The target was a GGDEF domain-containing protein from Geodermatophilaceae, and the sequence shown may be a single domain of it.

Target sequence: MLKDRRRDSDTWDMTIAPNEPPKATRAAAAAPTAADMPVLLPTREALLERIGAELPGSGEQPVTLLVIGLLRRDDGWPTPQTTLAQVTGLLARSIRGDDWLGGSGAAEFAIVLAGPTATAELVGARLVAAVDALGIAGVSASAGVAPLEPGLTANEVFRRATLSLTAARRVGAGTVIRYREPV

Starting minibinder sequence: SLSREEIENLIRHYIHVALDEKRRAGGALSDEQIAERVRVNLGFIADEDVIEEILEHVRRALRAAQ

The two are predicted to dock like this:
Amino acid sequence: MLKDRRRDSDTWDMTIAPNEPPKATRAAAAAPTAADMPVLLPTREALLERIGAELPGSGEQPVTLLVIGLLRRDDGWPTPQTTLAQVTGLLARSIRGDDWLGGSGAAEFAIVLAGPTATAELVGARLVAAVDALGIAGVSASAGVAPLEPGLTANEVFRRATLSLTAARRVGAGTVIRYREPV
Amino acid sequence: SLSREEIENLIRHYIHVALDEKRRAGGALSDEQIAERVRVNLGFIADEDVIEEILEHVRRALRAAQ
Repeated sequence: MLKDRRRDSDTWDMTIAPNEPPKATRAAAAAPTAADMPVLLPTREALLERIGAELPGSGEQPVTLLVIGLLRRDDGWPTPQTTLAQVTGLLARSIRGDDWLGGSGAAEFAIVLAGPTATAELVGARLVAAVDALGIAGVSASAGVAPLEPGLTANEVFRRATLSLTAARRVGAGTVIRYREPV
Repeated sequence: SLSREEIENLIRHYIHVALDEKRRAGGALSDEQIAERVRVNLGFIADEDVIEEILEHVRRALRAAQ
């Protein structure tokens, strides 16, 4: 044990385990690999700022918030960072012009889209289908949409889209739900 | 392979990512450190020439923001 490992591989106990390693090089080590590096996305704080910037004009130029969330994996493990990077790359290359992509939570992505809610539903359906088409085992998505309206706060827009995503996840993979106001 | 439109979308997105990282870092990260973080996140791209094209734009944007 030791690290000691010879092993390769995979054994259960150890894993990574408790070793310690005086790897003095840890502090001066090379940059992290792709498996170790967090996926770079603008934060929820940046998302709320972007929504707030779009709200004043949203009565004249429609803008919609689309939130895409990966469904929980069957094996119960967190989604690997390399998988999150693949999904992020797919979304980033698929949005256009004035659209904006950021992270909104664990395995959740927020897109501020130019256009009305109906357009955002179509875009959401296409992007959710594209995530499925990546063919990554255990990776599927659903989405929620909510329009920006000038009288709302950024937090309320985000809450509405997130509630819709929660409903979409309960229905199942591939589902896109728009926010509905209470009757 | 990625289309020209897709490459342009990625350039725009990763410029936003890099500038956001620079603002939040408040000087704790150099432009090259930020560019390296972006490079790692471009690992899904098989074509190295495309990666370098994106990074060239990112580095230019980081330099202009100083």

All structures were computed, and every effect on binding was judged from a prediction of the interface rather than measured.

## Variant 1: H16R

H16, in the binder's first helix, made only glancing contact with target W100. Changing it to arginine was predicted to improve on the starting design. R16 packed against W100, although it also lay near the like charge of target R50. The longer side chain probably covered the tryptophan well enough to outweigh any repulsion. H16R was carried forward.

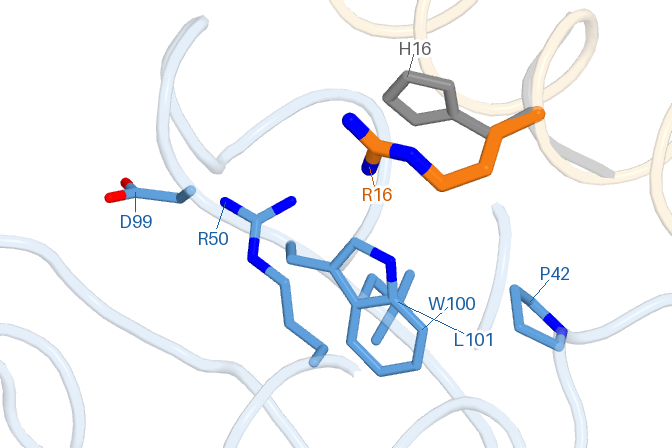
H16R near target R50 and W100, with the old side chain in gray, the new one in orange and target residues in blue. Throughout, dashed lines are the polar contacts of just the one model drawn; only those that persist from model to model count as bonds in the text.

## Variant 2: L10I

Binder L10, also in helix 1, packed against target A92 and R93. The L10I variant was predicted to bind much more weakly than the best design so far. I10 kept the R93 contact but lost A92, and binder N41 lost its hydrogen bonds to the backbone of target P38 and L40. Isoleucine branches closer to the backbone than leucine, which may have spoiled the fit against the target helix and disturbed contacts farther away.

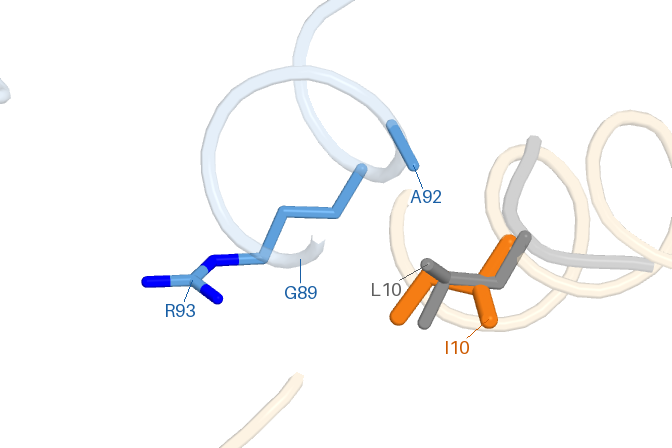
L10I with target G89, A92 and R93.

## Variant 3: V38D

V38, in the binder's second helix, lightly brushed target L40. If tested, V38D would be expected to fall far behind the best design so far. The variant could not be placed on the target with confidence. A carboxylate is costly to shield from water, and it probably suited neither the neighboring leucine nor the binder's own packing.

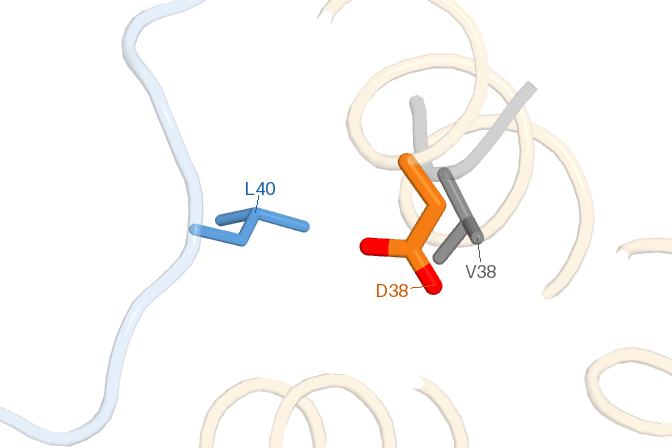
V38D beside target L40.

## Variant 4: E6W

Binder E6, near the start of helix 1, lay against target R93. Its replacement with tryptophan was a large predicted regression. The binder adopted a different pose, in which W6 packed on target L41 and L101 and hydrogen-bonded to the L101 backbone. Glutamate complements an arginine, whereas the large aromatic ring may have favored a hydrophobic patch elsewhere at the expense of the original arrangement.

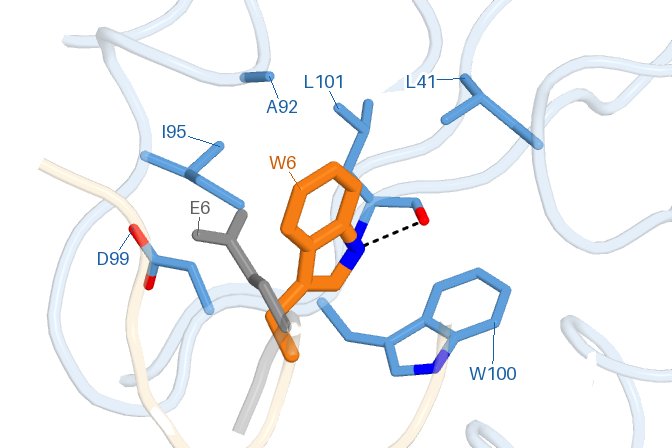
E6W with target L41, W100 and L101, showing the old binder laid onto the new pose.

## Variant 5: Y14D

Binder Y14, in helix 1, made marginal contact with target T88 and G89. Against the best design so far, Y14D was modelled as a much weaker binder. No reliable pose emerged. Such light contacts hardly explained the loss, but the ring may have supported the binder's helical packing in a way that a short, charged side chain could not.

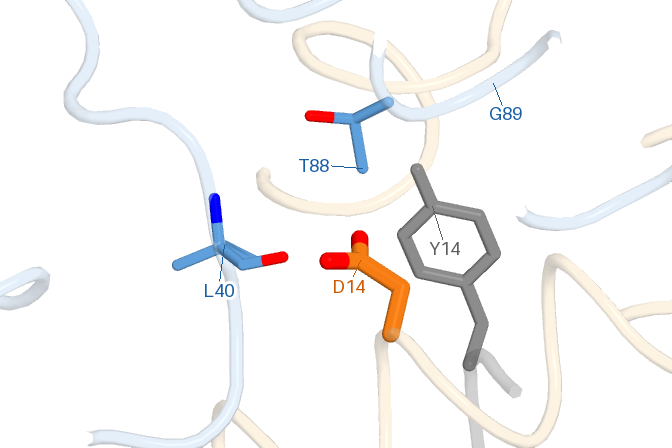
Y14D near target L40, T88 and G89, with the variant laid onto the earlier design's pose.

## Variant 6: R37I

Binder R37, in helix 2, grazed target L40. In a test, R37I would be expected to come out behind the best design so far. I37 packed against both M37 and L40 of the target, so the contacts did not account for the decline. Added hydrophobic contact was not enough here to make a better design.

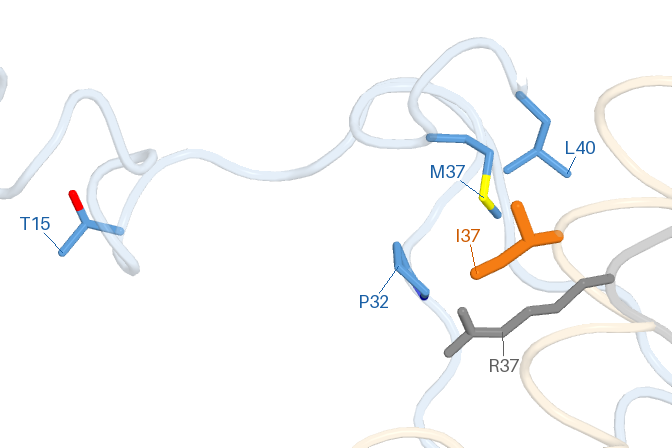
R37I with target P32, M37 and L40.

## Variant 7: D20N

Binder D20, in helix 1, sat just within reach of target P42. Changing it to asparagine gave a large computed setback. N20 touched P42 just as lightly. Because the two side chains are similar in size, the loss of negative charge was the likeliest cause, although no target contact showed why it mattered.

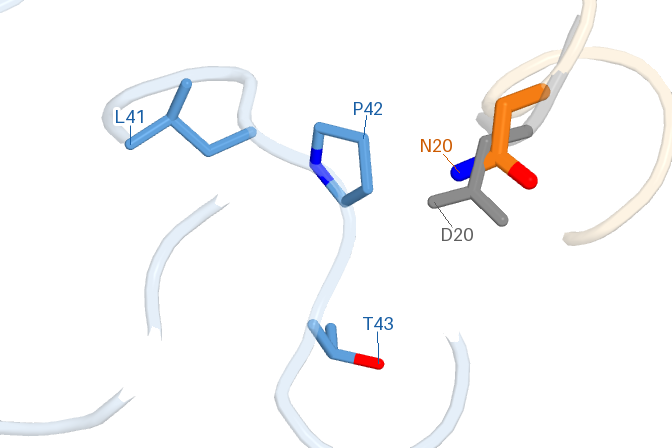
D20N with target L41, P42 and T43.

## Variant 8: R24Y

Binder R24, late in helix 1, had slight contact with target T43. The R24Y variant was predicted to bind more weakly than the best design so far. Y24 skimmed target T43, A46 and E49, and binder R23 gained a salt bridge with E49. The ring may have fitted this partly polar surface less well than a flexible arginine, but the contacts left the cause unclear.

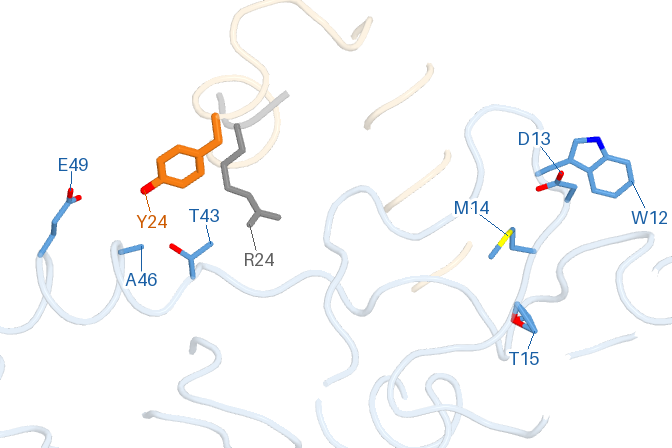
R24Y with target T43, A46 and E49.

## Variant 9: V17A

Binder V17, in helix 1, packed against target L40. If made and tested, V17A should finish ahead of the best design so far, according to the prediction. A17 still packed on L40, and new packing appeared between binder H13 and target T88, binder D20 and target P42, and binder V38 and target L40. The smaller side chain probably let the helices settle closer to the target. V17A was carried forward together with H16R.

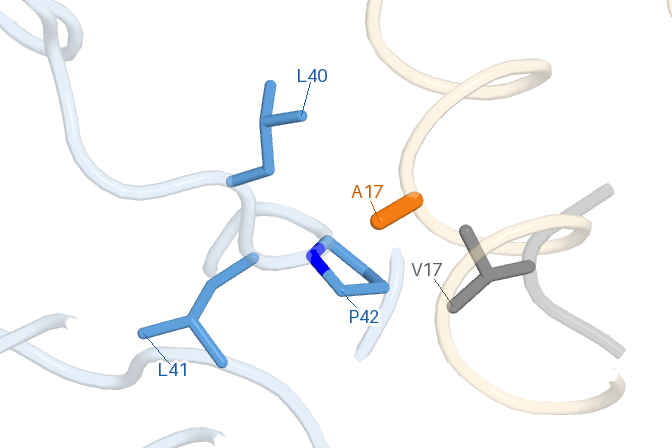
V17A with target L40, L41 and P42.

## Variant 10: R23F

In the best design so far, binder R23 in helix 1 formed a salt bridge with target E49. Phenylalanine at this position was predicted to be a large step backward. F23 had no stable target contact, and the pose shifted. Binder H13 lost its packing on target T88 and L101, and binder R16 moved away from target R50. The salt bridge had probably helped hold helix 1 in position.

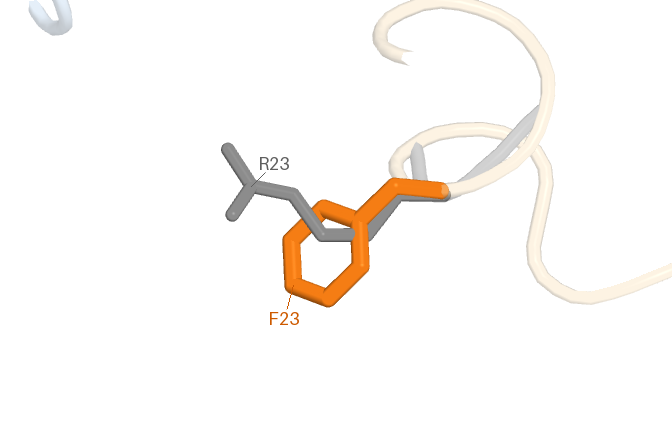
R23F, with the old binder laid onto the new pose and no target residue close enough to be drawn.

## Variant 11: H13N

Binder H13, in helix 1, hydrogen-bonded to the backbone of target L40 and packed on target T88, A92 and L101. The H13N variant and the best design so far were predicted to bind about equally well. N13 packed on A92 and hydrogen-bonded to its backbone instead. Binder N9 lost its hydrogen bond to the target I95 backbone, while binder L10 and N41 lost packing on target G89 and L40, respectively. The new hydrogen bond may have partly compensated for these losses. H13 was retained.

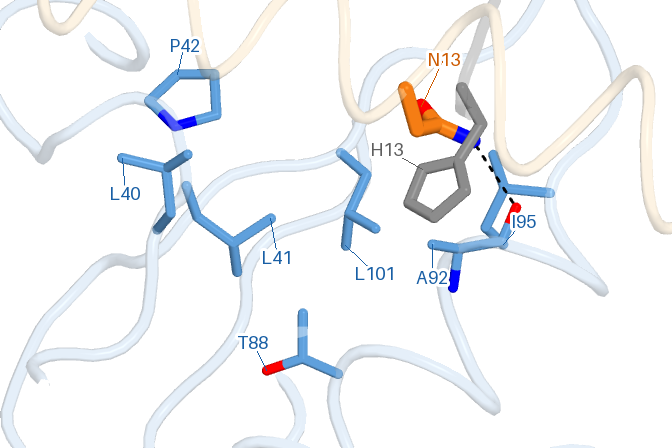
H13N with target L40, T88, A92 and L101.

## Variant 12: D20E

Binder D20 now packed against target P42. Were D20E tested, it would be expected to come out roughly level with the best design so far. E20 packed on the same proline. Together with D20N, this suggested that charge mattered more than length, although the two changes were made in slightly different designs. D20 was kept.

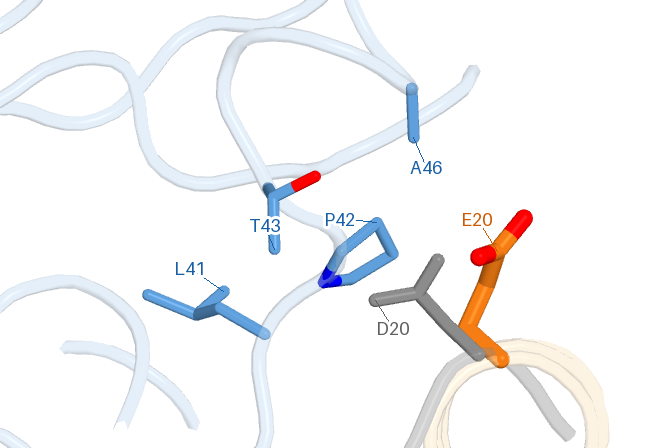
D20E with target P42, T43 and A46.

## Variant 13: H57N

H57, in the binder's third helix, had no persistent contact with the target. The change to asparagine was nevertheless a large predicted regression, and the variant's placement on the target was uncertain. Interface contacts offered no explanation. Asparagine is relatively unfavorable in helices and may have destabilized the binder's fold.

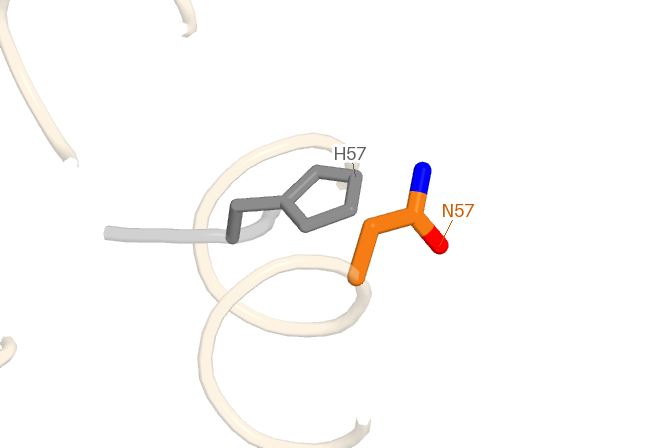
H57N, with no target residue close enough to be drawn.

## Variant 14: A28S

Binder A28, in the loop after helix 1, did not consistently touch the target. Predicted binding was about the same for A28S as for the best design so far. S28 also stayed clear of the target, and the loop probably accommodated either small side chain. The change was not adopted.

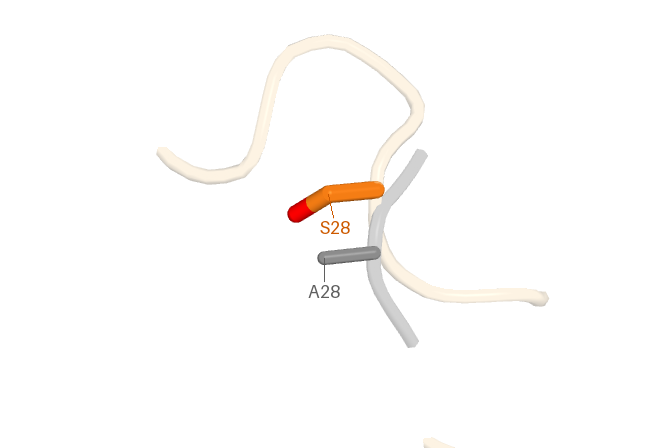
A28S, with no target residue near enough to be shown.

## Variant 15: R23L

This variant placed leucine at binder R23, the salt-bridge partner of target E49. In a test, R23L would be expected to trail the best design so far by a wide margin. No dependable binding pose was found. Like phenylalanine, leucine cannot pair with a carboxylate, which supported the inference that this position needed its positive charge.

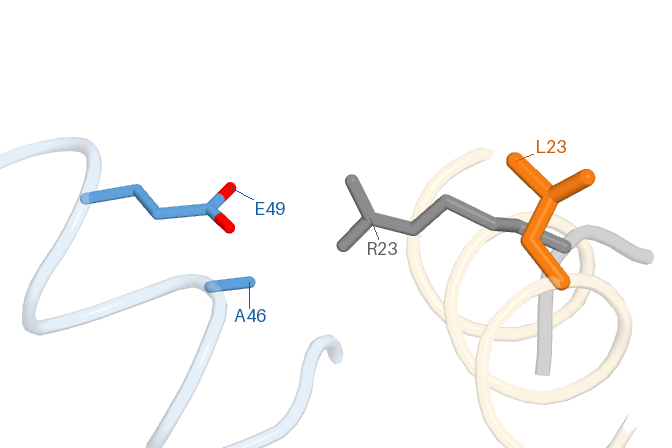
R23L near target A46 and E49, with the variant laid onto the earlier design's pose.

## Variant 16: R16F

Binder R16 packed on target W100 and lay close to target R50. Changing it to phenylalanine produced a large predicted decline, leaving the binder without a well-defined pose. Removing the like-charge pairing thus brought no benefit. Both histidine and phenylalanine fared worse than arginine, suggesting that a long, flexible side chain with a polar tip suited this site better than a ring.

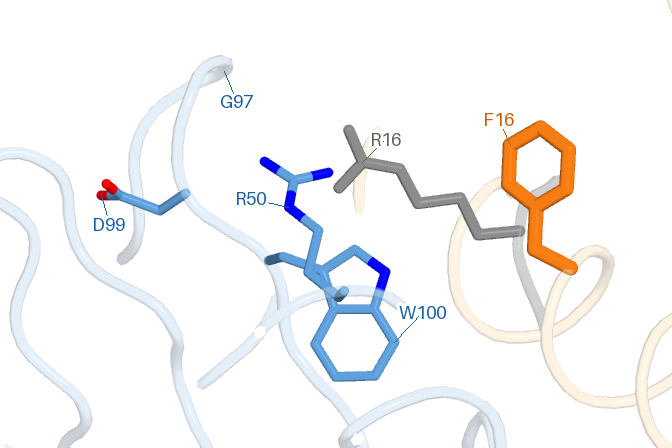
R16F near target R50 and W100, with the variant laid onto the earlier design's pose.

## Final design and target preferences

The best design overall carried H16R and V17A. It had a confidently modelled interface and was predicted to be far better than the starting design.

Final sequence: SLSREEIENLIRHYIRAALDEKRRAGGALSDEQIAERVRVNLGFIADEDVIEEILEHVRRALRAAQ

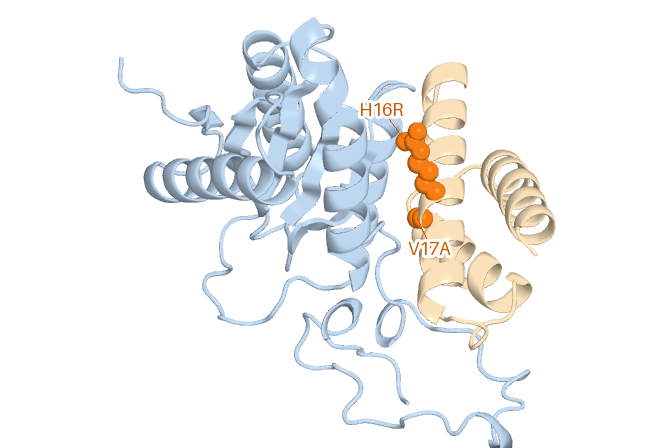
The final complex, with the target in pale blue, the binder in pale orange and the side chains changed from the start as orange spheres.

The predictions favored a close fit of binder helix 1 along the target. They preferred leucine at position 10 against target G89, A92 and R93, arginine at 16 against target W100, and alanine over valine at 17 against target L40. Position 13 accepted histidine or asparagine, each making a backbone hydrogen bond. Position 20 favored an acidic residue beside target P42, and position 23 an arginine paired with target E49.

Binder N9 hydrogen-bonded to the backbone of target R93 and I95, and binder N41 to that of target P38 and L40, though neither asparagine was varied. Binder R37, V38 and V40 added packing along the target stretch from A34 to L40.

The predictions disfavored aromatic or hydrophobic replacements for binder E6, R16, R23, R24 and R37, as well as isoleucine at 10, aspartate at 14 or 38, and asparagine at 20 or 57. Neither extra contacts nor distance from the interface guaranteed that a change would be tolerated.